# Interface mutations in an antibody Fv designed against a Ryr domain-containing protein

The target is the ryanodine receptor Ryr domain-containing protein from Ectothiorhodospira shaposhnikovii.

Target sequence: MLDILGIARVAHETNRAYCRSLGDASQPSWRDTPGWQVDSAAKGVLAIRDGSVTKPEQSHENWLKEKEETGWKYGPEKDPDKKLHPCMVPFSKLPKEQQMKDHLFFAVVTTLLQKV

Starting Fv, numbered sequentially along each chain: VH: EVQLQESGPSLVKPSQTLSLTCSVTGDSITSDGGSWIRKFPGNKLEYMGYITASGNTYYHPSLKSRISITRDTSKNQYYLQLNSVTTEDTATYYCARDRDDYWGQGTSVTVSS VL: DIVLTQSPATLSVTPGDSVSLSCRASQSIDIFVHWYQQKSHESPRLLIKYKSNSESGIPSRFSGSGSGTDFTLSINSVETEDFGMYFCQQSGTALLTFGGGTKLEIK

Modelled complex:
């Protein structure tokens, strides 16, 4: 029924709705989402389909590894010029609302990959 | 509507540095990535590199020692710098936005003594 | 680097013919292949993204297909405005690459 891009779209819009419920309207609609972000979401779906991600925490751990490899460090506020990001912490140390984004992505994607 | 316009010299001497500017209107360059692509005589296209919305850069391996892609978010511009050019760098240079498939018109650069 | 090999290099056809343009990747890129058209003195125009998804406003005679490493752009009943260069492009890795192109020309 849904292909990889359709699953990625549902996961994106779920995250967008969750963010709006917290007062954060910064995420674009799927139609207006930049290509790198569409690719990232689609690759996230494929990682779950192919079994390289089997728990929500692994999405954050993979993101963290990439950031560390490209020189990013923890900072209390995001600063791309200094490569500082507040989410550069272990998953268990993320704010609960950030942990929820990974749980939602995983739950939506695993549900939609299963046929009933 | 998003528009992109390349600007810079049309003629550069070998061993000099090619510097090009891409001016973007209609959207912020922090909302999407930007790319530099060139078209050689003979109609071959090459992604030279790109800068993501978050500021990370990626370069073609054959260019990595001589290319720099930067931006100024306050001027909404991308920049290309290509050092130590040769006649093989003669091409039409485009800037482009990734998601919305907006390309500049291209600027022709000849490298000749 | 992922190398994209397009064939044929040139395809000569009469308007009304149906054609297929090939793009082969040096390794699997799943759905992350995109097709561009470039006519003389114009910037490239995106036709198909993610293997088979047509951009808004693209005529239905253009379609994309394929799997894994082998991808095809099909043009059903070529029209005179379709002549020009066609490029495939991949986004399966962070370093984006183009194929060498296929020139579609009038016989």
């Amino acid at each position: 029924m849904l292909d990889i891009l359709g699953i990625a779209r549902v996961a994106h819009e779920t995250n967008r709705a969750y963010c709006r419920s917290l007062g954060d309207a910064s995420q674009p609609s799927w139609r207006d989402t930049p290509g790198w972000q569409v690719d990232s979401a689609a690759k996230g779906v494929l990682a779950i389909r192919d079994g390289s991600v089997t728990k929500p925490e692994q999405s954050h751990e993979n993101w963290l590894k990439e950031k560390e490899e490209t020189g990013w460090k923890y900072g209390p506020e995001k600063d791309p010029d200094k490569k500082l990001h507040p989410c550069m912490v272990p998953f268990s140390k993320l704010p609960k609302e950030q942990q929820m984004k990974d749980h939602l992505f995983f739950a939506v994607v695993t549900t939609l990959l299963q046929k009933v | 509507e998003v528009q992109l316009q390349e600007s810079g010299p049309s003629l550069v001497k070998p061993s000099q540095t090619l510097s090009l500017t891409c001016s973007v209107t209609g959207d912020s360059i922090t909302s999407d990535g930007g790319s530099w692509i060139r078209k050689f005589p003979g109609n071959k296209l090459e992604y030279m590199g790109y800068i993501t919305a978050s500021g990370n850069t990626y370069y073609h391996p054959s260019l990595k020692s001589r290319i720099s892609i930067t931006r100024d978010t306050s001027k909404n511009q991308y920049y290309l710098q290509l050092n130590s050019v040769t006649t093989e760098d003669t091409a039409t240079y485009y800037c482009a936005r990734d998601r919305d498939d907006y390309w500049g018109q291209g600027t022709s650069v000849t490298v000749s003594s | 680097d992922i190398v994209l090999t397009q064939s044929p290099a040139t395809l000569s056809v009469t308007p009304g013919d149906s054609v297929s343009l090939s793009c082969r990747a040096s390794q699997s890129i799943d759905i992350f292949v995109h097709w561009y058209q470039q006519k003389s003195h114009e910037s490239p125009r995106l036709l198909i993204k993610y293997k088979s998804n047509s951009e808004s406003g693209i005529p239905s005679r253009f379609s994309g297909s394929g799997s894994g490493t082998d991808f095809t752009l099909s043009i059903n009943s070529v029209e005179t405005e379709d002549f020009g260069m066609y490029f495939c492009q991949q986004s399966g890795t962070a370093l984006l690459t183009f194929g060498g192109g296929t020139k579609l020309e009038i016989k």

None of these antibodies has been made or assayed, and all structures and effects on binding are predictions.

## Heavy-chain CDR-H2 and CDR-H3

Due to heavy-chain Ser54→Asp in CDR-H2, the predicted interaction is reinforced relative to the starting design. The serine has no stable partner on the target, whereas the aspartate forms a salt bridge with target Lys78. Nearby, heavy-chain Asn56 comes to rest against target Trp72. The gain plausibly comes from placing a negative charge within reach of a lysine-bearing target loop. This design becomes the running best.

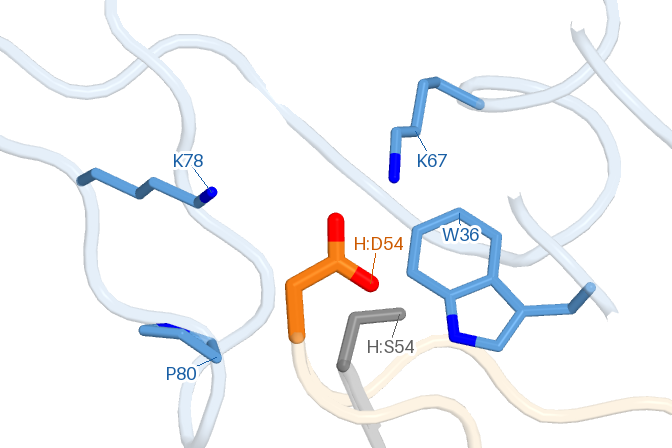
Heavy-chain Ser54→Asp, with the old side chain in gray, the new one in orange, and target Trp36, Lys67, Lys78 and Pro80 in blue. Dashes in these pictures mark polar contacts in a single prediction; a bond that most other predictions lack is treated as absent in the text.

For the heavy-chain Arg99→Asn variant in CDR-H3, binding is predicted to be worse than for the running best. The arginine lies against target Gly35 and forms a salt bridge with target Asp39, while the asparagine only grazes Gly35. Elsewhere, heavy-chain Asp32 gains contact with target Pro34, and heavy-chain Thr52 leaves target Trp36. Asparagine probably lacks both the reach and the positive charge that suit this position, and the arginine is kept.

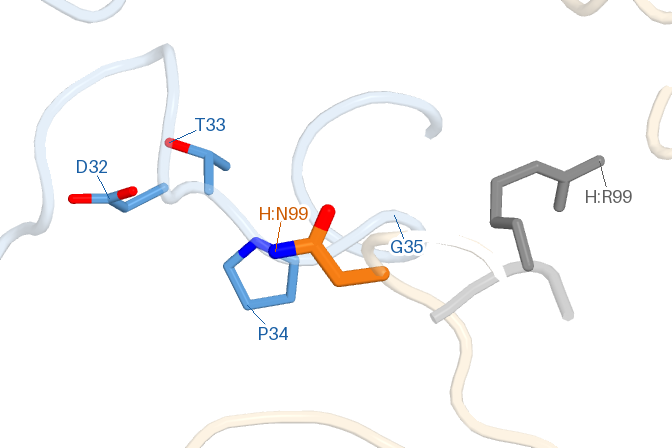
Heavy-chain Arg99→Asn near target Asp32, Thr33, Pro34 and Gly35, with the earlier binder superimposed on the new pose.

## The light-chain loops

Light-chain Asp30→Pro/Tyr50→Phe is likely a major setback in predicted binding. In the running best, Asp30 of CDR-L1 contacts target Leu46 and pairs with target Arg49. Tyr50 of CDR-L2 sits against target Leu5, Val38 and Asp39 and hydrogen-bonds to that aspartate. The variant cannot be placed reliably on the target, so its contacts are unknown. Proline removes a charge and constrains the backbone, while phenylalanine removes a hydroxyl. Either could be responsible, and neither is retained.

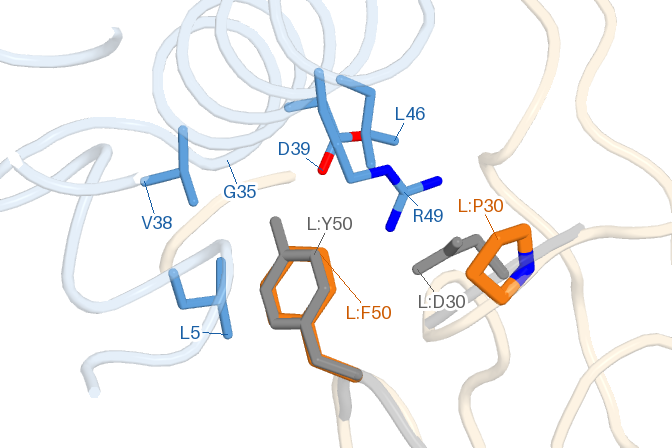
Light-chain Asp30→Pro/Tyr50→Phe superimposed on the earlier design's pose, with target Leu5, Val38, Asp39, Leu46 and Arg49.

Due to light-chain Ser91→Asp in CDR-L3, the modelled interaction is severely undermined. The serine hydrogen-bonds to target Asp39 through its side chain and to target Lys43 through its backbone. No dependable binding mode emerges for the variant. A reasonable inference is that replacing a hydrogen-bond donor with a carboxylate sets two negative charges against each other at Asp39. The serine stays.

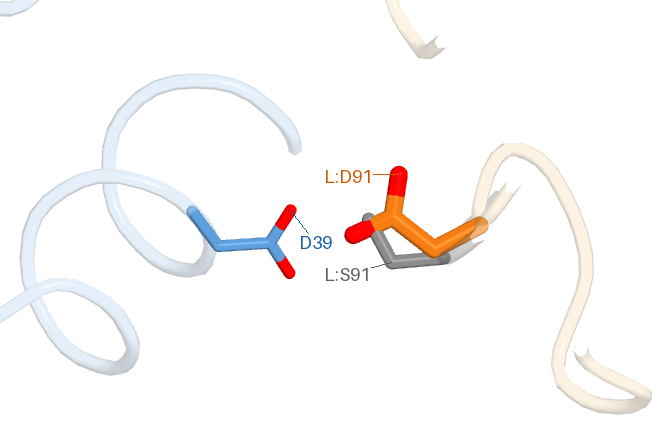
Light-chain Ser91→Asp beside target Asp39.

The light-chain Thr93→Leu variant, also in CDR-L3, is expected to bind about as well as the running best. Both side chains merely brush target Lys43, so the larger hydrophobic group appears to find little to bury itself against. Heavy-chain Asp32 picks up a contact with target Pro34 without evident benefit, and the mutation is not adopted.

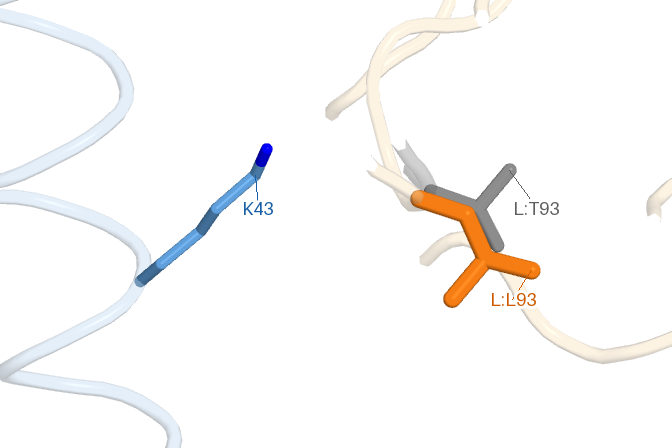
Light-chain Thr93→Leu beside target Lys43.

## CDR-H2 and CDR-L2

Heavy-chain Tyr58→Asn in CDR-H2 is likely a wash for computed binding. The tyrosine hydrogen-bonds to target Glu66, and the asparagine makes no persistent contact. That bond seems to contribute little, as can happen when water competes well for the same polar groups. The running best keeps its tyrosine.

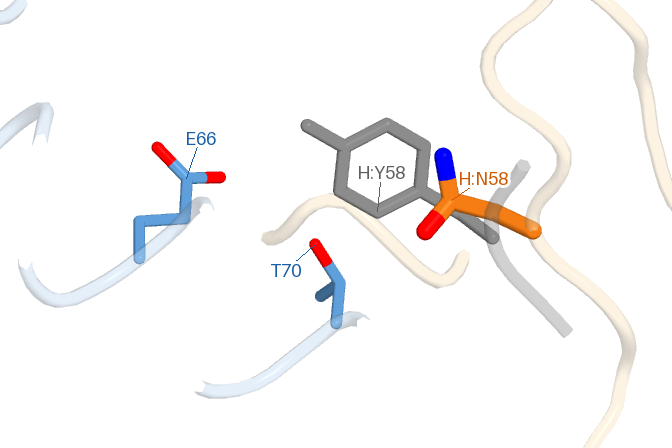
Heavy-chain Tyr58→Asn with target Glu66 and Thr70.

Due to heavy-chain Tyr58→Phe/light-chain Tyr50→Phe, the predicted interaction is greatly weakened. Both rings remain, but the hydroxyls that bond to target Glu66 and Asp39, respectively, are gone, and the variant's position on the target becomes uncertain. The Glu66 bond appears dispensable in the preceding design, and both designs containing light-chain Phe50 fare very poorly. This points to the light-chain Tyr50 hydroxyl, although no design removes it alone. Both tyrosines are retained.

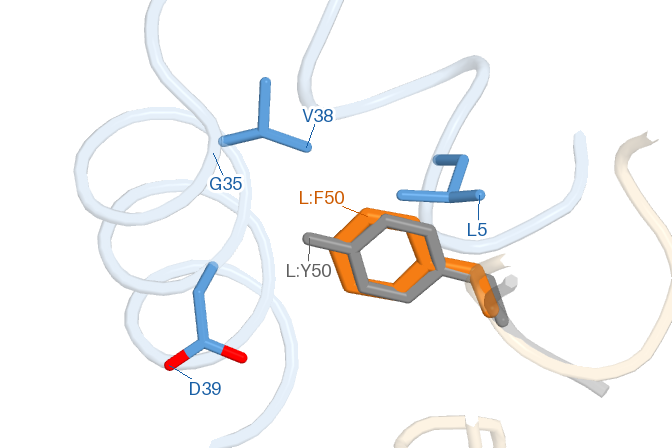
Light-chain Tyr50→Phe with target Leu5, Gly35, Val38 and Asp39.

For the heavy-chain Asp54→Met variant, binding is computed to be far worse. Methionine lies against target Trp72 and Lys78 but cannot reproduce the aspartate's salt bridge to the lysine. Heavy-chain Thr52 also loses target Trp36, while heavy-chain Asp32 gains target Pro34. Since aspartate outperforms both serine and methionine, charge seems to matter more here than added nonpolar surface. Asp54 is carried forward.

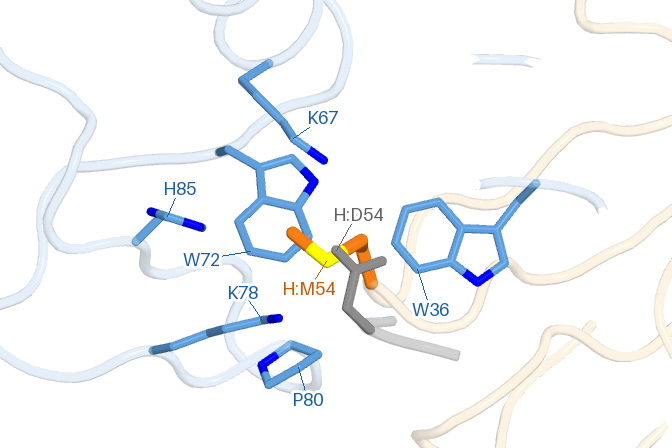
Heavy-chain Asp54→Met among target Trp36, Lys67, Trp72, Lys78, Pro80 and His85.

## CDR-L1, CDR-L3 and CDR-H2 along the target helices

Light-chain Ile31→Val in CDR-L1 is likely a setback for predicted affinity. Isoleucine rests against target Leu5, whereas valine, one carbon shorter, holds no lasting contact. The extra length is apparently needed to reach this hydrophobic part of the target's N-terminal helix, and isoleucine is kept.

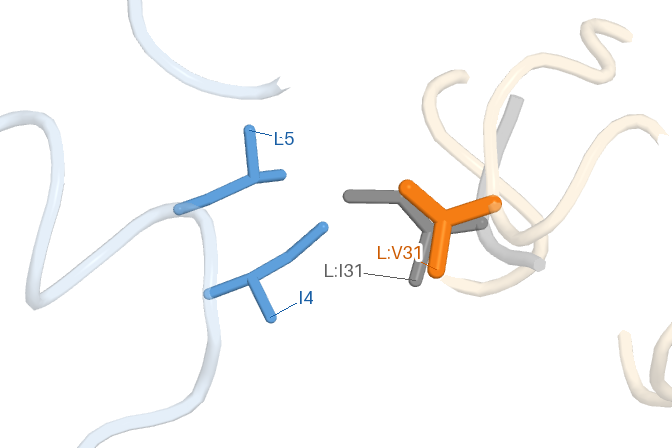
Light-chain Ile31→Val with target Ile4 and Leu5.

Due to heavy-chain Thr52→Met/light-chain Ser91→Tyr, the computed interaction is undermined. In CDR-H2, the threonine's contact with target Trp36 is not taken up by methionine. In CDR-L3, the tyrosine preserves the backbone hydrogen bond to target Lys43 but only leans on target Asp39, to which the serine hydrogen-bonds. The salt bridge from heavy-chain Asp54 to target Lys78 also disappears, as does the contact of light-chain Phe32 with target Asp39. The bulkier side chains may shift the whole interface, but their effects cannot be separated. Neither is adopted.

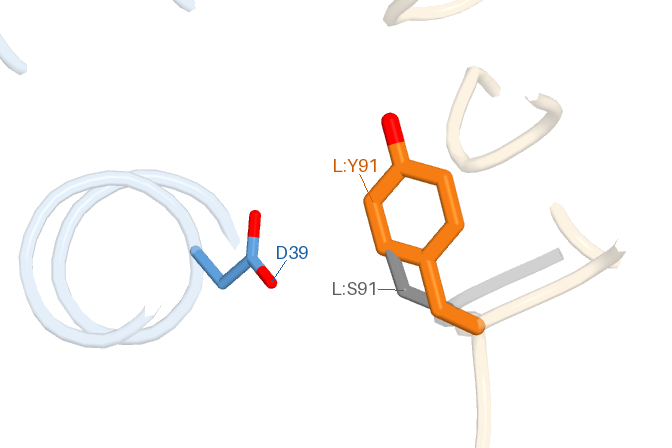
Light-chain Ser91→Tyr beside target Asp39.

The light-chain Asp30→Glu variant is predicted to bind better and becomes the running best. Glutamate keeps the contact with target Leu46 and the salt bridge to target Arg49, though it also approaches the like charge of target Asp50. Heavy-chain Asp32 gains target Pro34 and heavy-chain Thr52 loses target Trp36, an exchange also seen in poorer designs. The contacts therefore do not clearly explain the gain. The longer side chain may simply meet the arginine with better geometry.

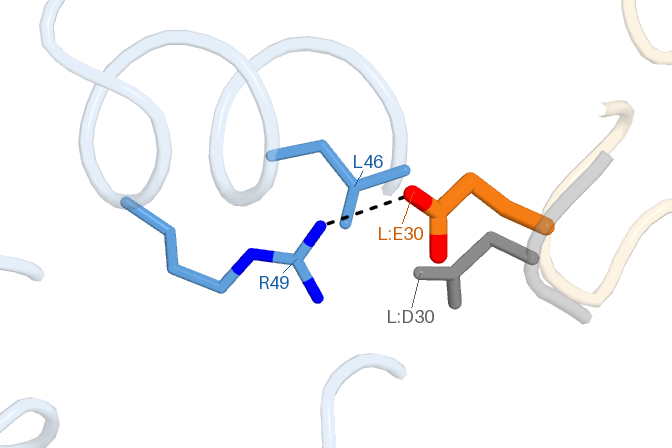
Light-chain Asp30→Glu with target Leu46 and Arg49.

Heavy-chain Ala53→Leu/light-chain Phe32→Gln is likely a severe setback in modelled binding. Ala53 of CDR-H2 sits against target Trp36, and Phe32 of CDR-L1 covers target Asp39, Ala42, Lys43 and Leu46 along one helix face. The variant yields no trustworthy arrangement of the complex. Leucine may crowd the tryptophan, and flexible, polar glutamine may be a poor substitute for a broad aromatic ring, but this design does not distinguish the two. The running best is unchanged.

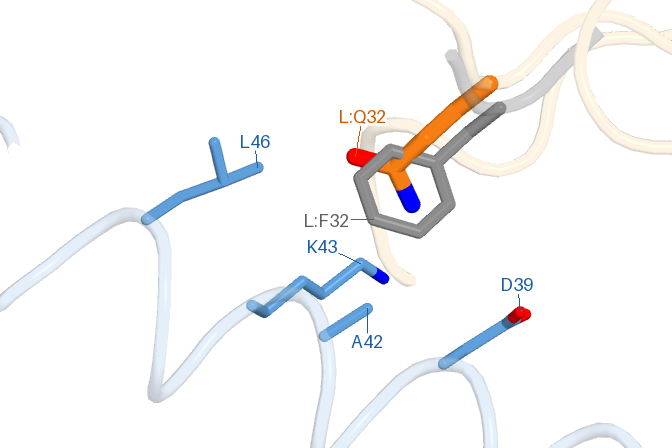
Light-chain Phe32→Gln superimposed on the earlier design's pose, with target Asp39, Ala42, Lys43 and Leu46.

## Heavy-chain CDR-H1

Due to heavy-chain Asp32→Leu/Gly33→Tyr, the predicted interaction is reinforced. Leucine takes over the aspartate's contact with target Pro34, giving that nonpolar ring a nonpolar partner. Tyrosine settles against target Trp36, which glycine scarcely reaches. Further away, heavy-chain Asn56 trades its contact with target Trp72 for hydrogen bonds to target Thr70 and Lys83, and light-chain Tyr50 adds a hydrogen bond to the backbone of target Gly35. Better coverage of the proline and tryptophan, together with these new bonds, plausibly accounts for the gain, although neither mutation can be credited alone. Both enter the running best.

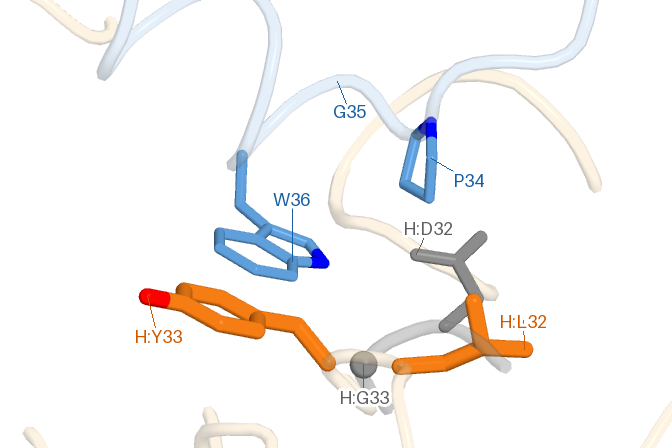
Heavy-chain Asp32→Leu/Gly33→Tyr with target Pro34, Gly35 and Trp36.

## Light-chain CDR-L1 and CDR-L3

For the light-chain Ile31→Val variant of this new running best, binding is again expected to be worse. Isoleucine now contacts both target Ile4 and Leu5, while valine reaches only Leu5. In both backgrounds the shorter side chain gives up hydrophobic contact, which supports the inference that reach matters here. Isoleucine remains.

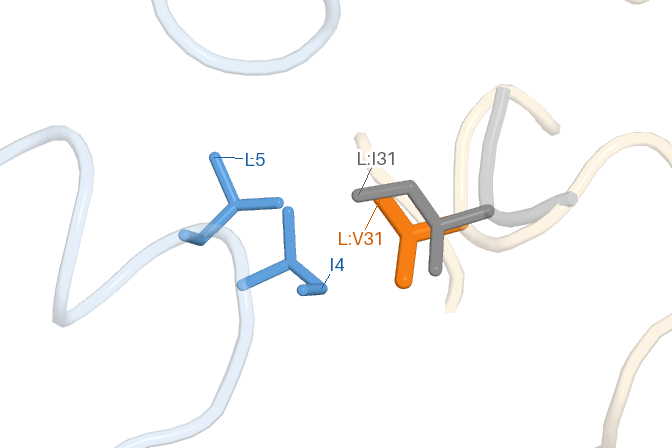
Light-chain Ile31→Val beside target Ile4 and Leu5.

Light-chain Leu95→Pro in CDR-L3 is likely a setback for computed affinity. Neither residue engages the target consistently, yet heavy-chain Asn56 loses its hydrogen bond to target Thr70. The effect is presumably indirect. This part of CDR-L3 typically lies against the heavy chain, and proline could alter the loop's shape or the fit between the two domains. Leucine is kept.

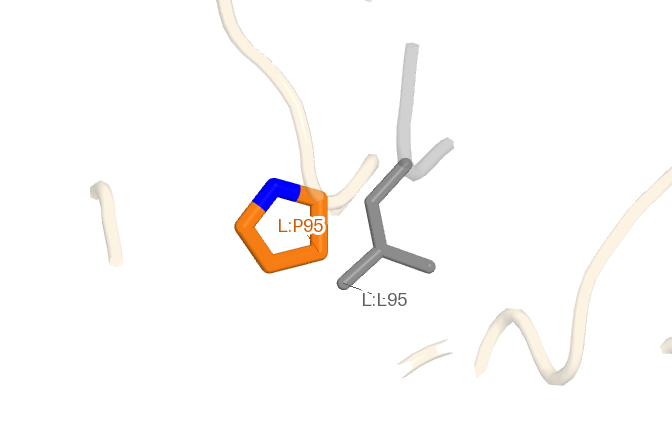
Light-chain Leu95→Pro, with no target residue near enough to be drawn.

## The interface as a whole

The best design overall carries heavy-chain Asp32→Leu/Gly33→Tyr/Ser54→Asp and light-chain Asp30→Glu. It is predicted to bind far better than the starting Fv, and its interface is modelled with confidence.

Final Fv: VH: EVQLQESGPSLVKPSQTLSLTCSVTGDSITSLYGSWIRKFPGNKLEYMGYITADGNTYYHPSLKSRISITRDTSKNQYYLQLNSVTTEDTATYYCARDRDDYWGQGTSVTVSS VL: DIVLTQSPATLSVTPGDSVSLSCRASQSIEIFVHWYQQKSHESPRLLIKYKSNSESGIPSRFSGSGSGTDFTLSINSVETEDFGMYFCQQSGTALLTFGGGTKLEIK

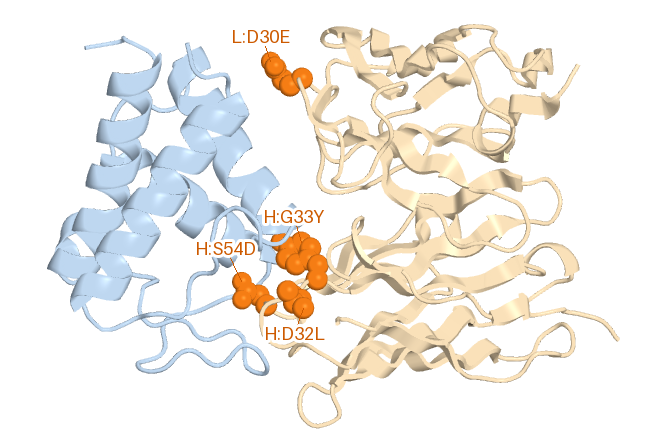
The final complex, with the target in pale blue, the binder in pale orange and the side chains that differ from the start as orange spheres.

The predictions favor a binder that surrounds target Asp39 with hydrogen-bond donors and positive charge, supplied by the hydroxyls of light-chain Tyr50 and Ser91 and by heavy-chain Arg99. Around this polar center they favor hydrophobic coverage. Light-chain Ile31 reaches target Ile4 and Leu5, the ring of light-chain Phe32 lies along the target helix from Asp39 to Leu46, and the heavy-chain pair Leu32 and Tyr33 covers target Pro34 and Trp36. The backbone of heavy-chain Ser31 adds a hydrogen bond to that tryptophan.

Opposite the target's basic patches, acidic side chains are preferred. Heavy-chain Asp54 pairs with target Lys67 and Lys78 in the final model, flanked by hydrogen bonds from heavy-chain Asn56 to target Thr70 and Lys83. At light-chain position 30, facing target Arg49, glutamate is favored over aspartate. Heavy-chain position 58 tolerates asparagine and light-chain position 93 tolerates leucine, without gain.

The predictions disfavor a carboxylate at light-chain position 91, loss of charge at heavy-chain position 54 or 99, a shorter side chain at light-chain position 31 and proline at light-chain position 95. On the weaker evidence of paired mutations, they also argue against removing the light-chain Tyr50 hydroxyl or Phe32 ring, placing proline at light-chain position 30, and adding bulk at heavy-chain positions 52 and 53 or light-chain position 91.